# Tuning an antibody Fv against a DUF4404 family protein

The target was a DUF4404 family protein from an Actinomycetes bacterium.

Target sequence: MPDDLEMLLERIRALIDANAEGAGLPRREVEPTLTEGYARALELDAECLRLEHRIDRLTMEIAAGHEVPAGKLSGLLRRLHETEQRGIQLRSLLAPLRELVAKAA

Starting Fv, numbered sequentially along each chain: VH: QVQLLESGGGLVQPGGSLRLSCAASGFTGYGSTMSWVRQAPGKGLEWVSGISRTGGLIYYADSVKGRFTISRDNSKNTLYLQMNSLRAEDTAVYYCARGSAPGILLGAIEYWGQGTLVTVSS VL: QSVLTQPPSASGTPGQRVTISCSGSSSNIGFLDVSWYQQLPGTAPKLLIYKNNERPSGVPDRFSGSKSGTSASLAISGLQSEDEADYYCSAGDISLRTLVFGGGTKLTVL

In silico complex, binder last:
């Protein structure tokens, strides 16, 4: 099943596509999705920060000579990469959506 | 076009300080990891320091730890390196570097500046 | 000394294939991806290979990278005179908590 972020991305794409087909979209139709989009982007940034802190702590344990579970660091690095890529994807769609709101004024 | 332009290099006495700046232009709004890499005359590349996109993760090479401070101002698309207690062995061209992957330790530097020369000499 | 070990020099004639080795440890190349940089005389380095074997846009496919265990290799096929440069390998190091570079290899095209 698609996650909440994927559904949000689909809604953003639909609004962009509708405007490209010549429909003038009013601000009140677009603005709630834009607001939700930026809120979600901030949540992704916060998750990246938490992952960065966990990675930093883990690398300190390794540098101190402590044993860590196999695959733990690579798993955290993979999660950071995926979260960062989702943030890039979301922001690439928010910019044109923001322009739609600016023009609707 | 994407550009990284360093400034702030020059001649300084041992024990002195310099602040390097790196102005980034042509980037679309999403940031990346940034770092400083130096190259002493006739020598190889040495990684100096790196900072994550959020600024929440910072690493330093042991040779500069406690003397250098990396920072960034994302509202100005600018990276800084405050260099204190400079030594002759800090003489190098300092390159501003922008990473291609999340996390500083993932390691690819996609864009390099042209470098700024720092000379530490009596 | 550099954390990653490269031969200080390499050479070849136009059209030949040259390889440049990069030797590391389990704390760097053994765990994290390798990148390679080309530095032409008097210029800044340029990314040549990332993620062990991937090329950024604009880098010809005669440049290739590989990794096995704690070692990596850059191969340049169809060697050309403009390939004369210094080449550096790089990876993150989880024990040092830094990026690390090799000492560089000066490639001469004879």
């Amino acid at each position: 099943m698609p996650d909440d972020l994927e559904m949000l991305l689909e809604r953003i794409r639909a609004l962009i596509d509708a405007n490209a087909e010549g429909a003038g979209l009013p601000r009140r139709e677009v603005e709630p999705t834009l607001t939700e989009g930026y809120a979600r982007a901030l949540e992704l940034d916060a998750e990246c920060l938490r992952l960065e802190h966990r990675i930093d702590r883990l690398t300190m344990e390794i540098a101190a000579g402590h044993e860590v579970p196999a695959g733990k660091l690579s798993g955290l690095l993979r999660r950071l990469h995926e979260t960062e890529q989702r943030g890039i994807q979301l922001r690439s769609l928010l910019a044109p959506l923001r322009e739609l709101v600016a023009k609707a004024a | 076009q994407v550009q990284l332009l360093e400034s702030g290099g020059g001649l300084v006495q041992p024990g002195g300080s310099l602040r390097l700046s790196c102005a980034a232009s042509g980037f679309t709004g999403y940031g990346s990891t940034m770092s400083w890499v130096r190259q002493a005359p006739g020598k190889g590349l040495e990684w100096v320091s790196g900072i994550s996109r959020t600024g929440g993760l910072i690493y330093y090479a042991d040779s500069v730890k406690g003397r250098f401070t990396i920072s960034r101002d994302n509202s100005k698309n600018t990276l800084y390196l405050q260099m204190n207690s400079l030594r002759a062995e800090d003489t190098a061209v300092y390159y501003c570097a922008r990473g291609s992957a999340p996390g500083i330790l993932l390691g690819a530097i996609e864009y390099w500046g042209q470098g700024t020369l720092v000379t530490v000499s009596s | 000394q550099s954390v990653l070990t490269q031969p200080p020099s390499a050479s070849g004639t136009p059209g030949q294939r040259v390889t440049i080795s990069c030797s590391g440890s389990s704390s760097n190349i053994g765990f994290l991806d390798v990148s390679w940089y080309q530095q032409l005389p008097g210029t800044a380095p340029k990314l040549l290979i990332y993620k062990n074997n991937e090329r950024p846009s604009g880098v010809p496919d005669r440049f290739s990278g590989s990794k096995s265990g704690t070692s990596a290799s850059l191969a340049i096929s169809g060697l050309q005179s403009e390939d004369e440069a210094d080449y550096y390998c790089s990876a993150g190091d989880i024990s040092l908590r830094t990026l690390v570079f090799g000492g560089g290899t000066k490639l001469t095209v004879l």

All structures and changes in binding described here were predicted by computation, and none was checked by measurement.

## Polar contacts in CDR-H2 and CDR-L3

The first candidate, VH S52T + VH R53H + VL S95G, was predicted to bind more weakly than the starting design. VH S52 had donated a hydrogen bond to the target's E52, VH R53 had formed salt bridges with D45 and E84, and VL S95 had grazed I62 and A63 (residues without a VH or VL label are the target's). The variant could not be placed reliably. Histidine is shorter than arginine and mostly neutral, so lost salt bridges are a plausible cause, though the swaps were not separated.

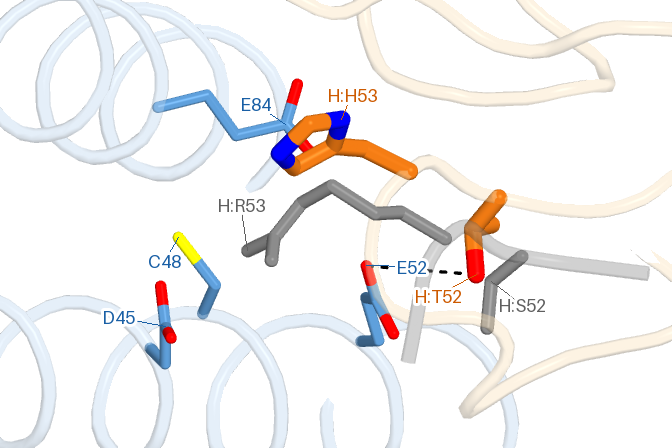
VH R53H and VH S52T near target D45, C48, E52 and E84, with old side chains gray, new ones orange and target residues blue. Only one of the repeated predictions is pictured each time, with dashes for its possible hydrogen bonds; the discussion ignores those that don't recur across predictions.

VH G56L + VL R97G also gave weaker predicted binding. VH G56 had lain lightly against L49, E52 and H53, while VL R97 had paired with D56, hydrogen-bonded to T59 and rested against T59 and M60. No dependable model emerged. Either added bulk in CDR-H2 or removal of the arginine side chain could have been responsible.

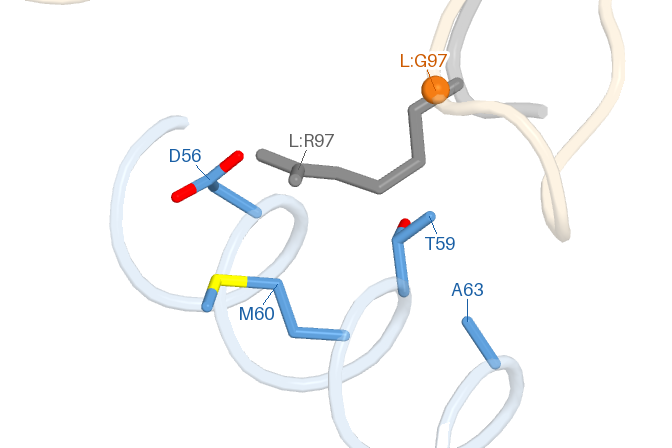
VL R97G with target D56, T59, M60 and A63.

With VL R97Y alone, the Fv was predicted to bind more weakly, and its position on the target was uncertain. Tyrosine can cover surface and donate a hydrogen bond, but it has no positive charge for D56. This site probably suits arginine's combination of charge and flexible reach.

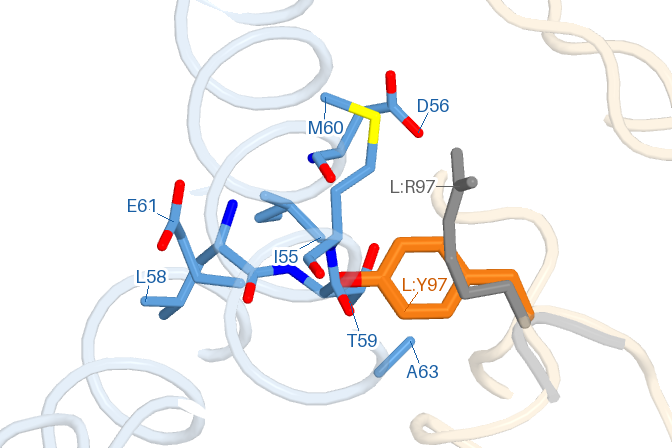
VL R97Y, laid onto the earlier design's pose, near target D56, T59 and M60.

Predicted binding weakened for VH T28L + VL I94F. VH T28, in CDR-H1, had no lasting contact with the target, whereas VL I94 had nestled against I62 and L73. A rigid aromatic ring may fit that hydrophobic patch poorly, but there was no trustworthy structure to check, and the VH swap may have contributed.

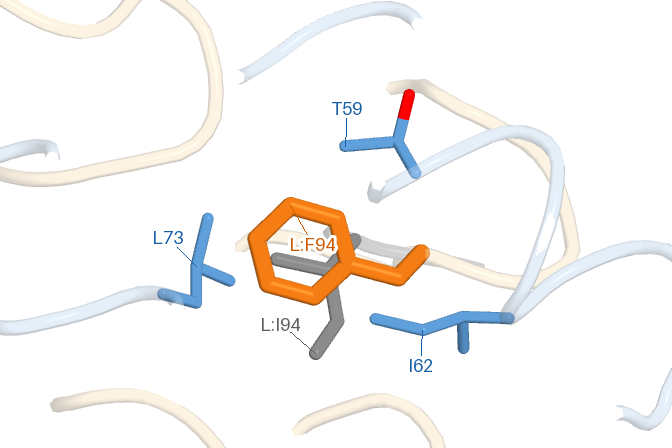
VL I94F beside target T59, I62 and L73.

## CDR-H3 and its neighboring loops

VH I104P was predicted to bind far more tightly and became the running best. Neither isoleucine nor proline at this CDR-H3 position stayed in touch with the target. The new contact appeared in another loop, where the backbone of VH G56 hydrogen-bonded to E52. Proline restricts backbone motion, so it may have held CDR-H3 in a shape that seated the whole Fv better.

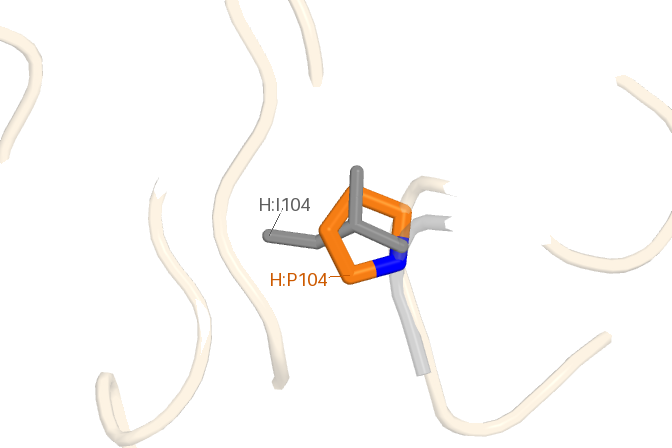
VH I104P, with no target residue close enough to draw.

Built on that design, VH Y30N + VH L106E + VL R97M was predicted to bind more weakly. VH Y30 had leaned on R91, and the smaller asparagine lost that contact. Glutamate at VH 106 still met L77, as leucine had. Methionine at VL 97 kept the arginine's packing against T59, M60 and A63, but gave up the D56 salt bridge and the T59 hydrogen bond. The losses seem to have outweighed a new contact between VH L57 and I55.

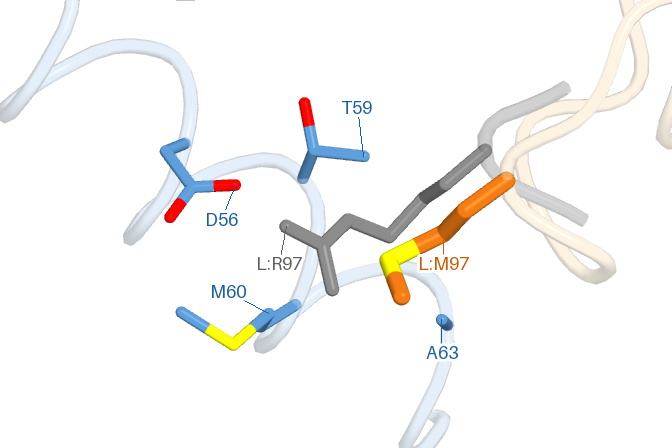
VL R97M against target D56, T59, M60 and A63.

For VH P102E + VL S95G, the prediction was much weaker binding. VH P102 had sat against L80, H81 and E84, while VL S95 had only skimmed the target. The variant found no reliable placement. Glutamate would bring a negative charge near E84 and remove a rigid ring from CDR-H3, both plausible costs, although the glycine's share is unknown.

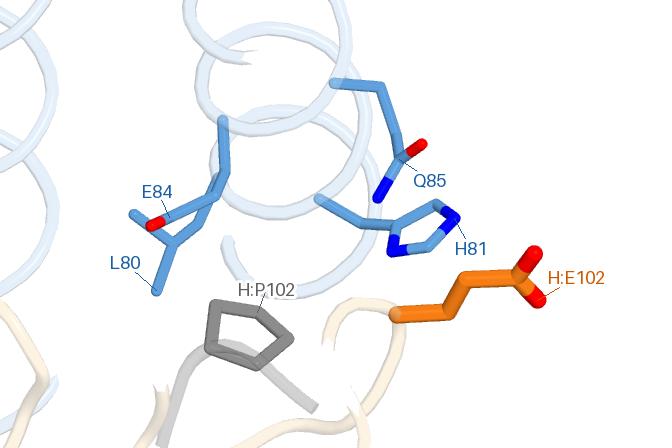
VH P102E, laid onto the earlier design's pose, near target L80, H81, E84 and Q85.

VH Y30Q + VH L57N + VL R97K was predicted to bind far more weakly too. These swaps altered the tyrosine against R91, the leucine lying across E52 and D56, and the arginine paired with D56. Lysine keeps the charge but lacks arginine's broad hydrogen-bonding head, and the amides offer less nonpolar surface. With no convincing model of the complex, the cause could not be narrowed down.

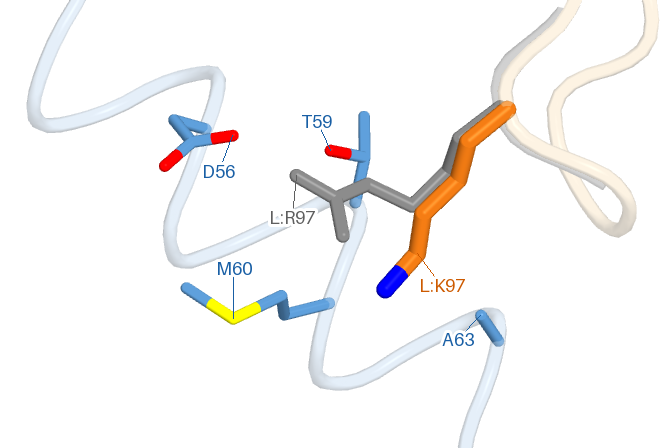
VL R97K, laid onto the earlier design's pose, with target D56, T59, M60 and A63.

## Around the target's D45 and E52

Much weaker binding was predicted for VH T54S + VL T98Y. Serine preserved the hydrogen bond from VH 54 to E52 but lost threonine's packing there. VL 98 made no consistent contact before or after. Elsewhere, VL I94 reached T59, but VH Y30 lost R91 and VH R53 lost its salt bridge to D45. Threonine's methyl group may help position CDR-H2, though an indirect effect of the tyrosine is also possible.

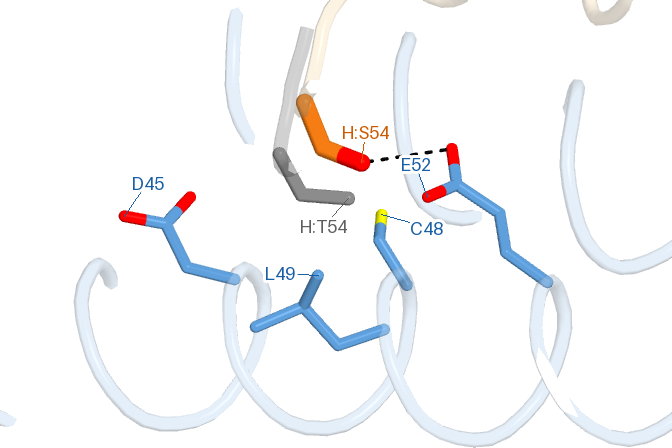
VH T54S near target D45, C48, L49 and E52.

The candidate VH S52F + VH T54S was likewise predicted to bind much more weakly. Both original hydroxyls had hydrogen-bonded to E52. Phenylalanine cannot make that bond and needs much more room than serine, which may explain why no clear binding arrangement emerged. The accompanying threonine swap may have added to the cost.

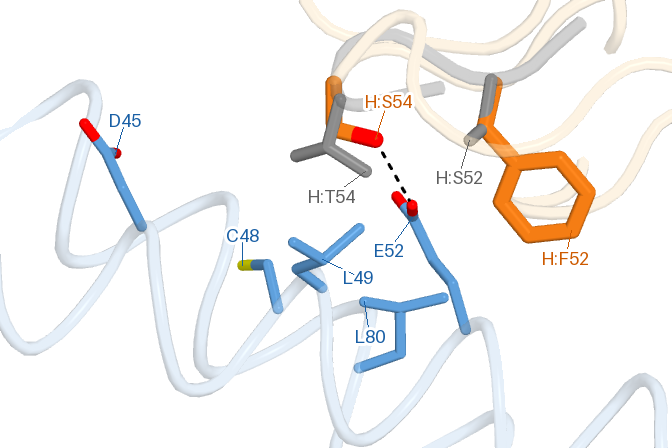
VH S52F and VH T54S with target D45, C48, L49, E52 and L80.

VH G55K + VH G103A was predicted to bind more tightly and became the running best. Neither glycine had engaged the target. Now the lysine brushed E52 and the alanine brushed L77, while VH T54 gained packing against D45 and VL I94 against T59. A positive charge suits this acidic surface, and alanine may have steadied CDR-H3 beside VH P104, but neither swap was tested alone.

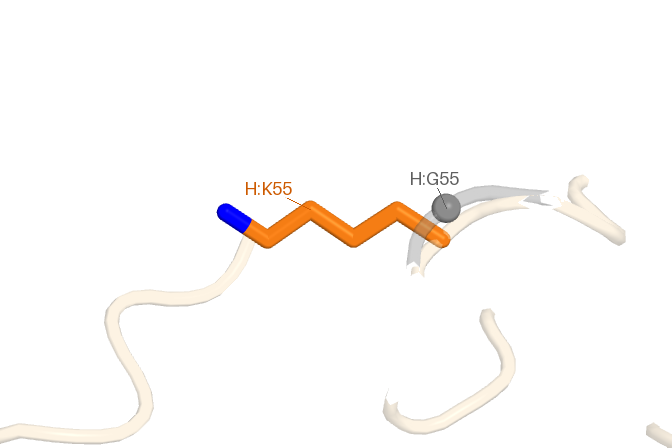
VH G55K, with no target residue close enough to draw.

Adding VH G31R + VH R53Y made predicted binding far weaker. VH G31 had only grazed E84 and I88; arginine packed against both and formed a salt bridge with D45, but also came near the positive R91. Tyrosine at VH 53 fell out of contact, giving up the bridges to D45 and E84, and VH T54 shifted its packing from D45 to E52. An arginine supplied from CDR-H1 apparently could not replace the one in CDR-H2.

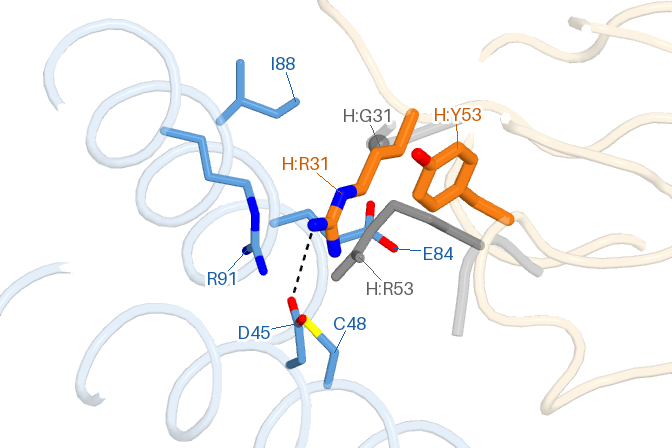
VH G31R and VH R53Y near target D45, E84, I88 and R91.

On its own, VH L57H was predicted to bind far more weakly. Leucine had lain against E52 and D56, and the histidine variant gave no dependable structure. Even acidic residues have nonpolar carbons in their side chains, and leucine probably covered these better than a flat, polar ring could.

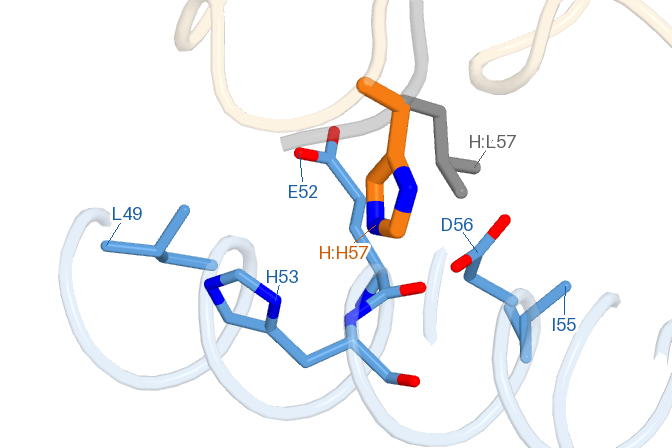
VH L57H beside target E52, I55 and D56.

The single swap VH G56L produced much weaker predicted binding. Leucine packed against L49, E52 and H53, but the backbone hydrogen bond from VH 56 to E52 disappeared, and VH T54 moved its packing from D45 to E52. Glycine probably permits a close approach or a turn shape that the added packing could not make up for.

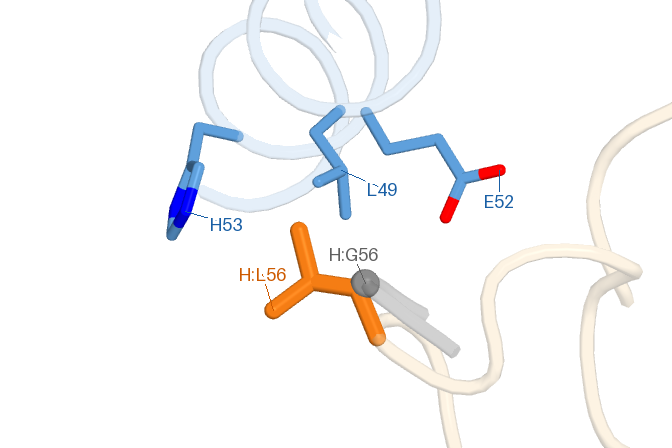
VH G56L against target L49, E52 and H53.

With VH S52D, the Fv was again predicted to bind far more weakly. The swap replaced a hydroxyl that bonded to E52 with a carboxylate likely to repel it, and the complex could no longer be modelled with confidence. Together with the threonine and phenylalanine candidates, this suggests that VH 52 needs a very small hydrogen-bond donor.

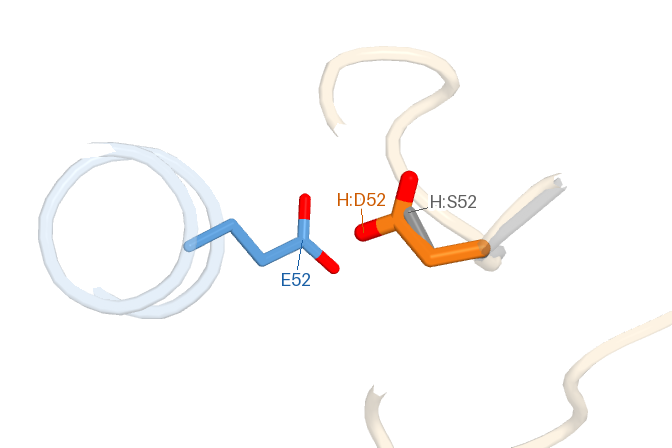
VH S52D, laid onto the earlier design's pose, next to target E52.

## CDR-H3 and the light-chain loops

Tighter binding was predicted for VH L106Q + VL D33G + VL I94V, which became the running best. Glutamine kept the contact with L77, and the smaller valine rested on L73, where isoleucine had been meeting T59 and I62. VL 33, in CDR-L1, stayed out of contact, though losing its negative charge may suit an acidic partner. VH P102 gained packing against E84, while VH R53 drew near the like-charged R91. These contacts do not clearly explain the gain or show which swap produced it.

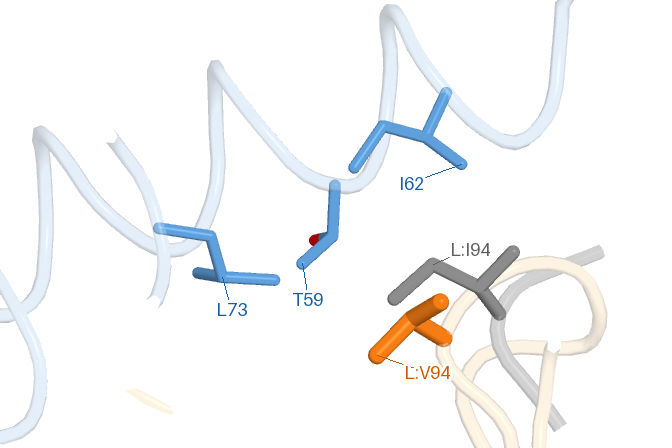
VL I94V with target T59, I62 and L73.

VH G56P + VH A103P + VL S95D was predicted to bind much more weakly. The modelled Fv took up a different position on the target. VH 56 lost its backbone bond to E52 and merely grazed R50, and VH 103 lost its light contacts with L77 and L80. VL 95 left I62 and A63 to form a salt bridge with the target's R98. Proline has no backbone NH to donate and restricts loop shape, so either proline could have disrupted the earlier fit.

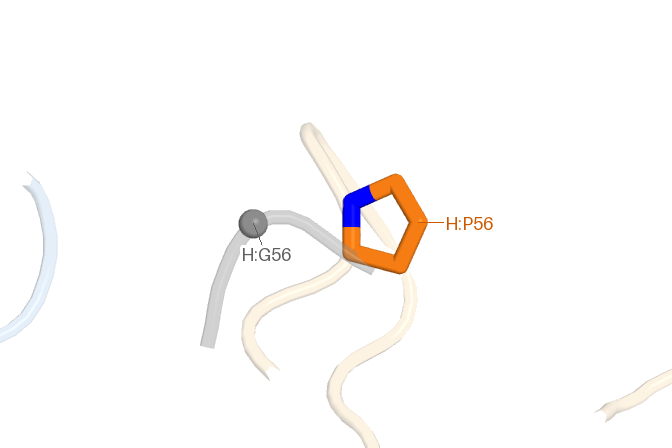
VH G56P, with the old binder laid onto the new pose and no target residue close enough to draw.

VH S100I was predicted to bind about as tightly as the running best and was not carried forward. Neither side chain at this CDR-H3 position held a contact with the target, so the extra hydrophobic surface seemingly had nothing to cover. VL V94 lost its contact with L73, with no clear effect on the outcome.

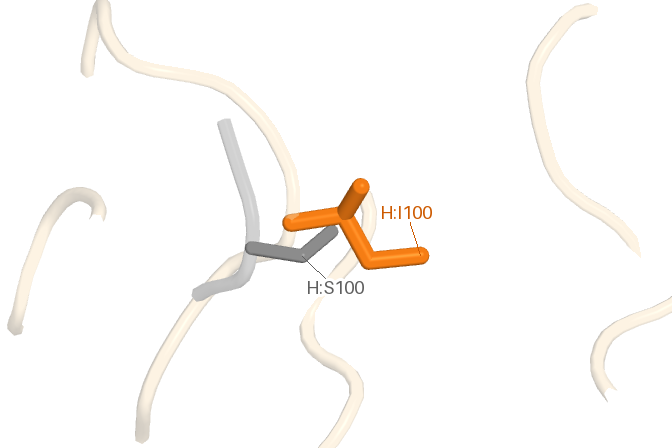
VH S100I, with no target residue close enough to draw.

## What this target wants from a binder

The best design overall carried VH G55K + VH G103A + VH I104P + VH L106Q + VL D33G + VL I94V. It was predicted to bind far more tightly than the start, with a confidently modelled interface.

Final Fv: VH: QVQLLESGGGLVQPGGSLRLSCAASGFTGYGSTMSWVRQAPGKGLEWVSGISRTKGLIYYADSVKGRFTISRDNSKNTLYLQMNSLRAEDTAVYYCARGSAPAPLQGAIEYWGQGTLVTVSS VL: QSVLTQPPSASGTPGQRVTISCSGSSSNIGFLGVSWYQQLPGTAPKLLIYKNNERPSGVPDRFSGSKSGTSASLAISGLQSEDEADYYCSAGDVSLRTLVFGGGTKLTVL

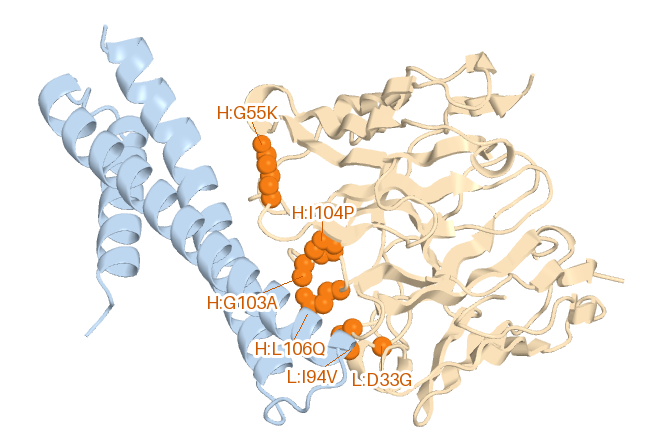
The final complex, with the target pale blue, the binder pale orange and side chains that differ from the start as orange spheres.

The predictions favor meeting this helical surface's acidic residues with hydrogen-bond donors and arginines. E52 was the hub, served by serine at VH 52, threonine at VH 54 and the backbone of glycine at VH 56, with leucine at VH 57 covering E52, I55 and D56. Arginine at VH 53 bridged D45 and E84, and arginine at VL 97 engaged D56 and T59 while lying along M60 and A63.

Around those anchors, the predictions favor compact packing: proline at VH 102 against L80, H81 and E84, glutamine at VH 106 against L77, and valine at VL 94 beside VL F31 on L73. Tyrosine at VH 30 covered R91. Proline at VH 104 gave the clearest single-swap gain without any lasting target contact, probably by shaping CDR-H3. Lysine at VH 55 and alanine at VH 103 were favored as a pair, and glycine at VL 33 only alongside the VH 106 and VL 94 swaps.

The predictions argue against replacing either anchoring arginine, putting acid or bulk at VH 52, giving up the glycine at VH 56, or placing a polar side chain at VH 57. Acid at VH 102 and an aromatic ring at VL 94 also look unpromising, though both were tried only in combination. New packing or a new salt bridge did not rescue candidates that lost the polar contacts to D45, E52, D56 or E84.